# Reading an antibody interface on a Lactobacillales acyltransferase

The surface this antibody Fv covers lies toward the C-terminal end of an acyltransferase from Lactobacillales. Short strands and their neighbouring loops present a mix of hydrophobic side chains, charged groups and exposed backbone.

Target sequence: MLVEKSGKVIIGNRVFFNNFCSINAMLSVTIDDDCIFGENVKIYDHNHCYQDRSQSISKQGFSTAAIQIGRNCWIGSQVTILKGVTIGDNSIIGAGVVVYQDVPENSIILSNGEIRKYG

Starting binder: VH: QVQLVQSGAEVKKPGSSVKVSCKASGGTSSYYEVSWVRQAPGQGLEYLGYILPRADNTNYNEKFKGRVTITADKSTSTAYMELSSLRSEDTAVYYCAREDLPLEGPDYSEMVWGQGTMVTVSS VL: DVVMTQSPLSLPVTLGQPASISCRSSQSVVDIFGVNSLNWFQQRPGQSPRRLIYKASTLDSGVPDRFSGSGSGTDFTLKISRVEAEDVGVYYCMQTLEFPETFGQGTKLEIK

Binder residues are labelled heavy or light, and all others belong to the target. Numbering runs sequentially along each chain and follows no antibody scheme. Every structure and outcome here is a computed prediction, not a laboratory measurement. The starting binder is the first running best.

## 1. Light D31N

Q: In your view, does light D31N make the binder stick better to the target?

A: Yes, it improves predicted binding. In CDR-L1, the aspartate rests against target I115. Asparagine keeps that contact and adds a hydrogen bond to the G113 backbone, plausibly because its amide can donate where a carboxylate cannot. Elsewhere, heavy N57 gains contacts with Y118 and the G119 backbone, while heavy E33 loses its hydrogen bond to Y118. The change is carried forward.

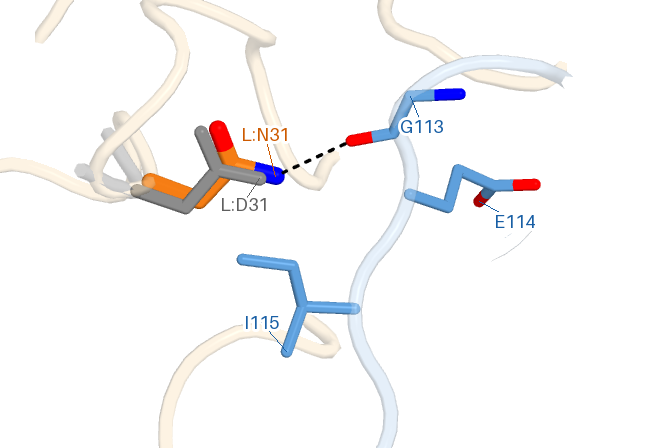
Light D31N beside target G113, E114 and I115, with the old side chain gray, the new one orange and target residues blue. Here and below, any dashes link polar atoms that lie close in one sampled model; some don't hold up in repeat predictions, and the text doesn't count them.

## 2. Heavy A55L

Q: True or false: compared with the running best, heavy A55L changes binding very little.

A: False; modelled binding improves. The CDR-H2 alanine only grazes target Y118, whereas leucine settles against both I92 and Y118. The longer nonpolar side chain probably covers this hydrophobic patch better, even though heavy Y31 loses contact with I92. This variant becomes the running best.

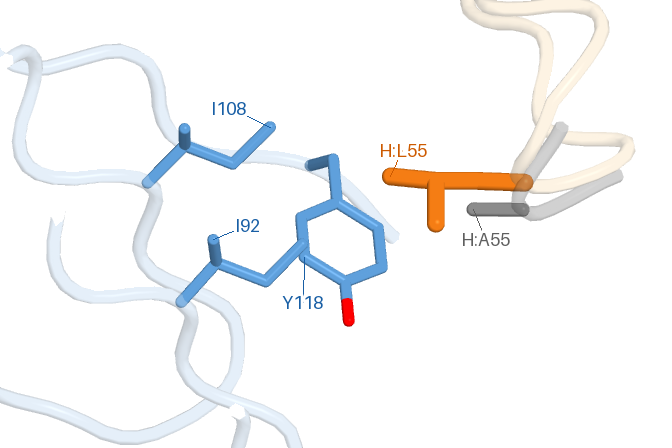
Heavy A55L with target I92, I108 and Y118.

## 3. Heavy L101Y

Q: Is heavy L101Y a neutral change as far as binding goes?

A: No, it is predicted to be highly detrimental. This CDR-H3 leucine lies against target L110. With tyrosine, the binder cannot be placed reliably, so there are no new contacts to interpret. The larger, rigid ring may not fit the space leucine occupies. Leucine stays.

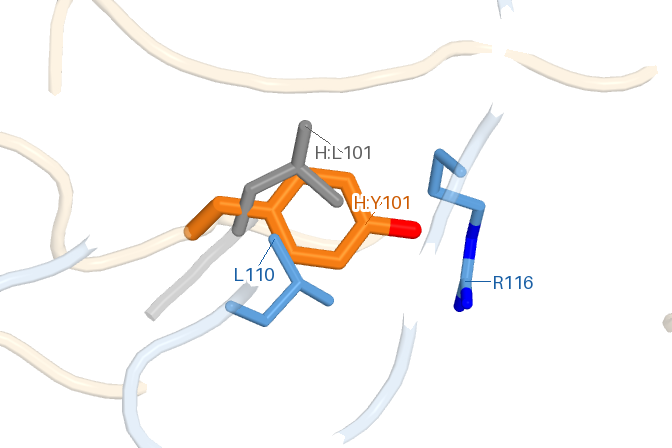
Heavy L101Y laid onto the earlier design's pose, near target L110 and R116.

## 4. Light N31Y

Q: State whether light N31Y is favourable or unfavourable for binding.

A: Strongly unfavourable, by prediction. Tyrosine touches target P104, I115 and K117 and hydrogen-bonds to S107, but gives up asparagine's bond to the G113 backbone. The binder also shifts: among other rearrangements, heavy L55 trades Y118 for W74, and heavy Y50 and heavy N57 lose bonds to the target backbone. The ring's new contacts apparently do not repay this disruption. Asparagine is retained.

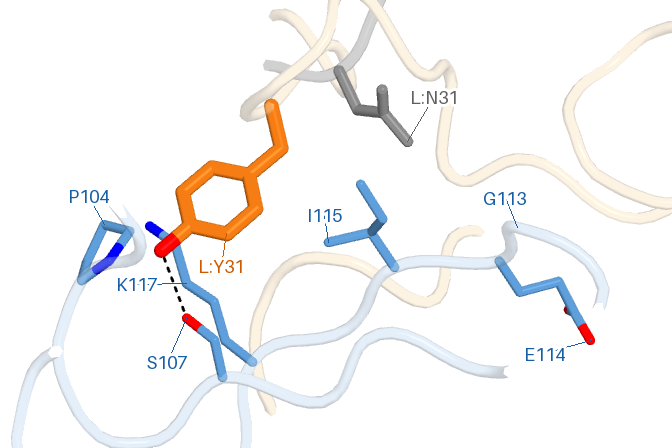
Light N31Y among target P104, S107, G113, I115 and K117.

## 5. Heavy G105N

Q: If the running best acquires heavy G105N, which direction does binding move?

A: Probably nowhere; the prediction stays flat. The CDR-H3 glycine hydrogen-bonds through its backbone to target S111. Asparagine only brushes S111, but neighbouring heavy P106 now rests against it, which may offset the loss. The change is not kept.

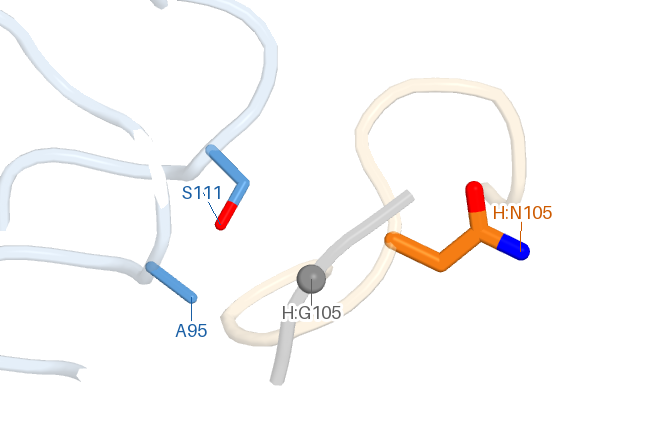
Heavy G105N near target A95 and S111.

## 6. Heavy D107Y

Q: After heavy D107Y, how well does this binder bind?

A: It is expected to bind about as well as before. The CDR-H3 aspartate has no consistent partner on the target, and tyrosine scarcely reaches N112, suggesting a peripheral position. Heavy P102 gains contact with N112, while heavy L52 loses Y118 and heavy N57 loses its bond to the G119 backbone. The running best stands.

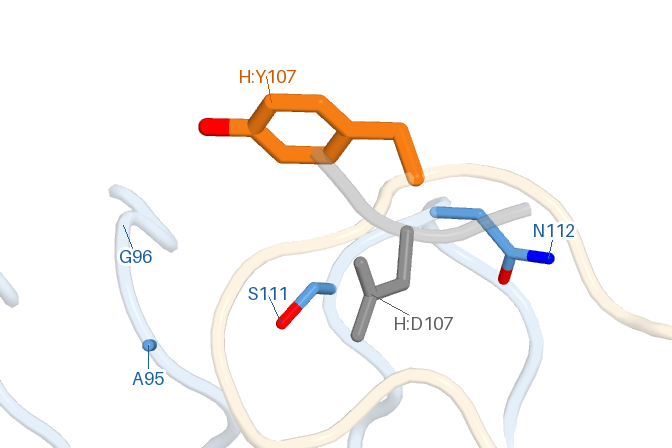
Heavy D107Y near target S111 and N112, with the old binder laid onto the new pose.

## 7. Heavy L103S

Q: Would you say heavy L103S helps the binder hold on to the target?

A: No, it makes predicted binding far worse. This CDR-H3 leucine presses against target L110, and its backbone hydrogen-bonds to that of A95. The serine variant yields no dependable bound arrangement. A small polar side chain presumably lacks the hydrophobic bulk that seats the loop. Leucine remains.

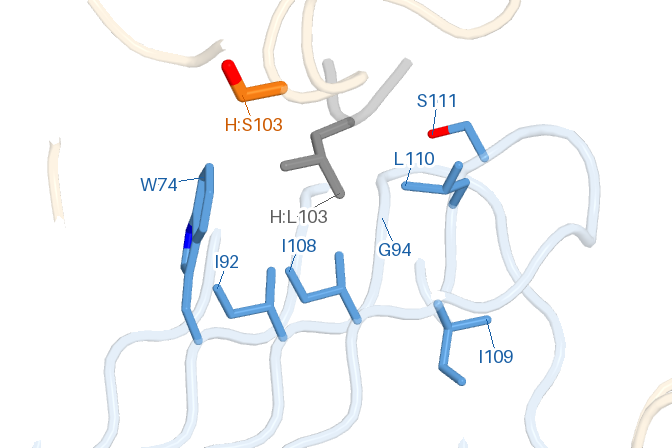
Heavy L103S laid onto the earlier design's pose, among target W74, I92, I108 and L110.

## 8. Heavy E99W

Q: True or false: heavy E99W leaves binding close to that of the running best.

A: False; computed binding deteriorates sharply. The CDR-H3 glutamate forms a salt bridge with target R116, despite sitting near the negative E114. Tryptophan lies against R116 but cannot pair with it ionically. The binder moves, gaining contacts with W74 while losing hydrogen bonds to the K117 and G119 backbone. Lost charge and added bulk may both contribute. Glutamate is kept.

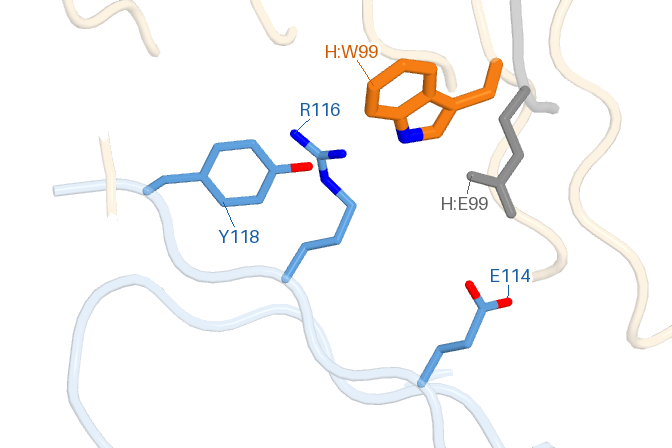
Heavy E99W with target E114, R116 and Y118.

## 9. Light K55E

Q: As far as binding goes, is light K55E neutral?

A: No, it is very detrimental to modelled binding. The CDR-L2 lysine lies along target N112 and E114 and hydrogen-bonds to the N112 backbone. Glutamate still touches both and makes its own bond to N112, but brings a negative charge close to E114. Repulsion is the likely cost. Lysine stays.

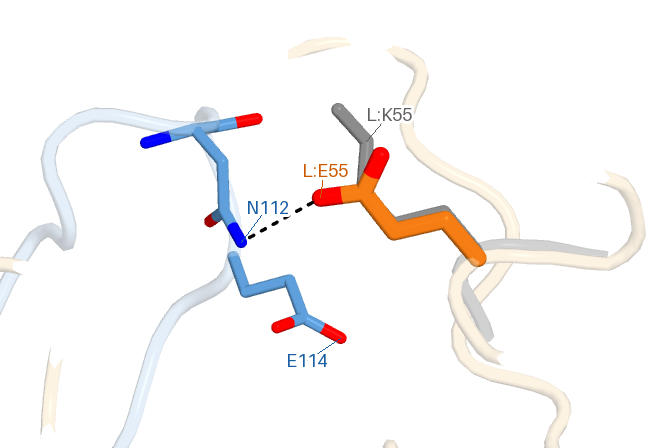
Light K55E beside target N112 and E114.

## 10. Heavy R54F

Q: Is heavy R54F favourable or unfavourable for binding?

A: It is predicted to be favourable. The CDR-H2 arginine makes no lasting target contact, and phenylalanine only skims I92 and I108, too little to explain the gain alone. The benefit may be indirect: heavy L55 now reaches I108, and heavy P102 meets N112. The change joins the running best.

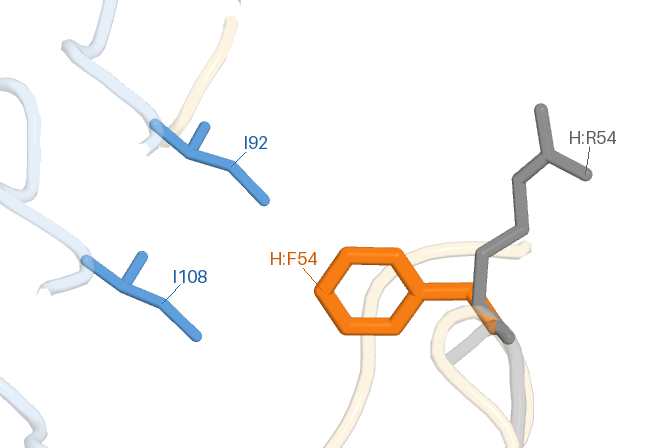
Heavy R54F near target I92 and I108.

## 11. Light F33L

Q: Suppose the running best acquires light F33L: which way would binding go?

A: Most likely nowhere; computed binding is about level. The CDR-L1 phenylalanine touches target V99, Y100, Q101, I109 and I115, and its backbone bonds to Y100. Leucine loses V99 and Q101 but keeps the rest and adds G113. Light I32 picks up Q101 and V103, while heavy Y50 loses its bond to K117. A nonpolar side chain seems sufficient, with or without a ring. The running best keeps phenylalanine.

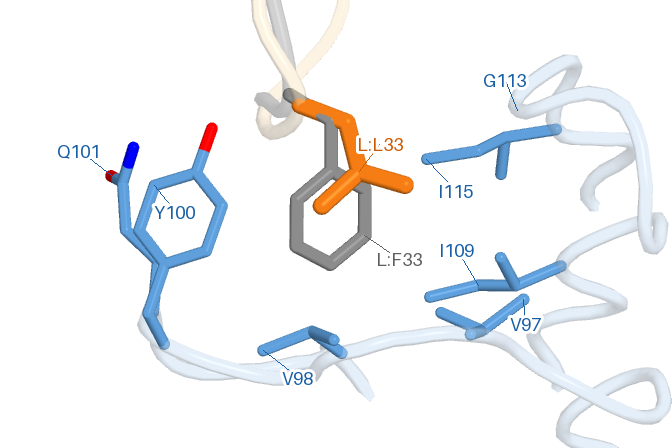
Light F33L among target Y100, Q101, I109, G113 and I115.

## 12. Heavy S109N

Q: How well does the binder bind after heavy S109N?

A: About as well as before, the prediction suggests. The CDR-H3 serine makes only glancing contact with target N112 and E114. Asparagine forms a hydrogen bond to E114, while light F33 loses contact with V99. The new bond may merely replace one with water. The change is not carried forward.

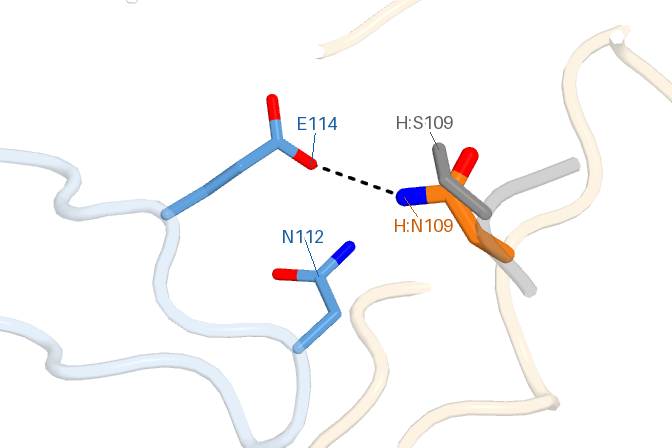
Heavy S109N with target N112 and E114.

## 13. Heavy L103Q

Q: Do you think heavy L103Q makes the binder stick better?

A: No, predicted binding becomes much worse. Leucine's contact with target L110 and its backbone bond to A95 disappear, and glutamine only brushes W74 and A95. Heavy L55 also loses I108, and light F33 loses V99. Since both serine and the longer glutamine fare poorly, this site appears to need hydrophobic character. Leucine is retained.

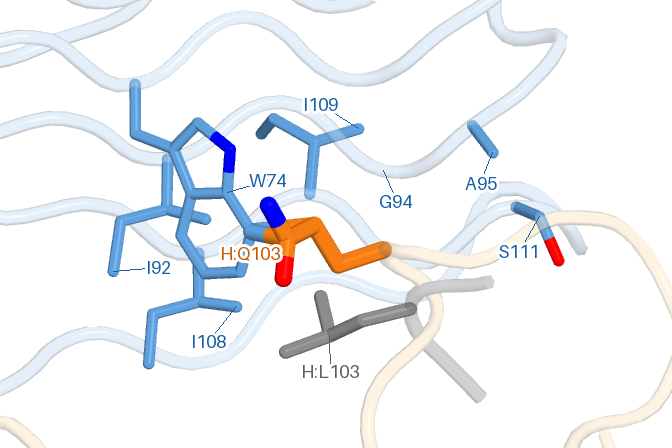
Heavy L103Q among target W74, I92, A95 and I108.

## 14. Heavy L55R

Q: True or false: against the running best, heavy L55R makes little difference to binding.

A: False; modelled binding deteriorates. Leucine contacts target I92, I108 and Y118. Arginine keeps I92 and Y118 and adds a hydrogen bond to Y118, but loses I108. Together with the alanine comparison, this suggests a patch that rewards nonpolar bulk. The running best is unchanged.

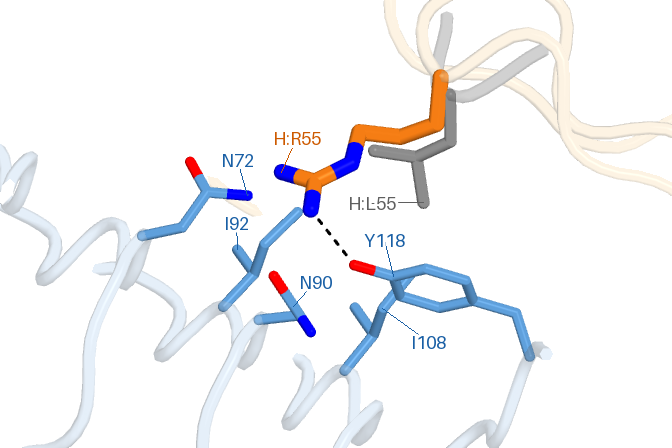
Heavy L55R with target I92, I108 and Y118.

## The overall best design

The best design carries light D31N + heavy A55L + heavy R54F and is predicted to bind far better than the start, with a confidently modelled interface.

Final binder: VH: QVQLVQSGAEVKKPGSSVKVSCKASGGTSSYYEVSWVRQAPGQGLEYLGYILPFLDNTNYNEKFKGRVTITADKSTSTAYMELSSLRSEDTAVYYCAREDLPLEGPDYSEMVWGQGTMVTVSS VL: DVVMTQSPLSLPVTLGQPASISCRSSQSVVNIFGVNSLNWFQQRPGQSPRRLIYKASTLDSGVPDRFSGSGSGTDFTLKISRVEAEDVGVYYCMQTLEFPETFGQGTKLEIK

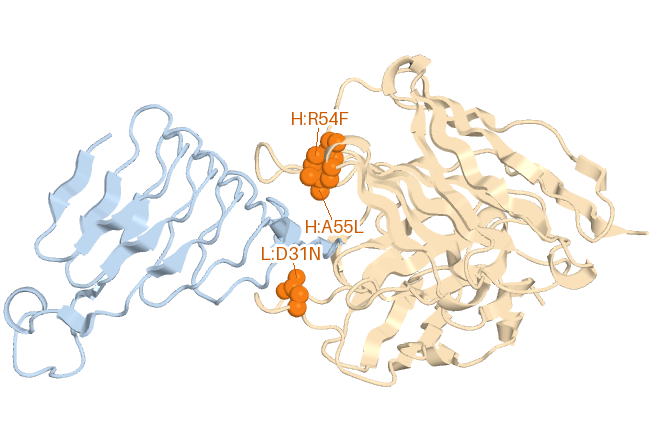
The whole final complex, with the target pale blue, the binder pale orange and side chains that differ from the start as orange spheres.

## What this target wants from a binder

The predictions favour leucines at heavy 101 and heavy 103 against target L110, and another at heavy 55 across I92, I108 and Y118, with phenylalanine beside it at heavy 54. Light 33 accepts phenylalanine or leucine. Among polar positions, they favour glutamate at heavy 99 facing R116, lysine at light 55 beside E114, and asparagine at light 31 bonding to the G113 backbone. The changes tried at heavy 105, 107 and 109 make little predicted difference.

The predictions argue against polar or charged replacements at heavy 103 and heavy 55, a negative charge at light 55, and bulky aromatic rings at light 31, heavy 99 and heavy 101.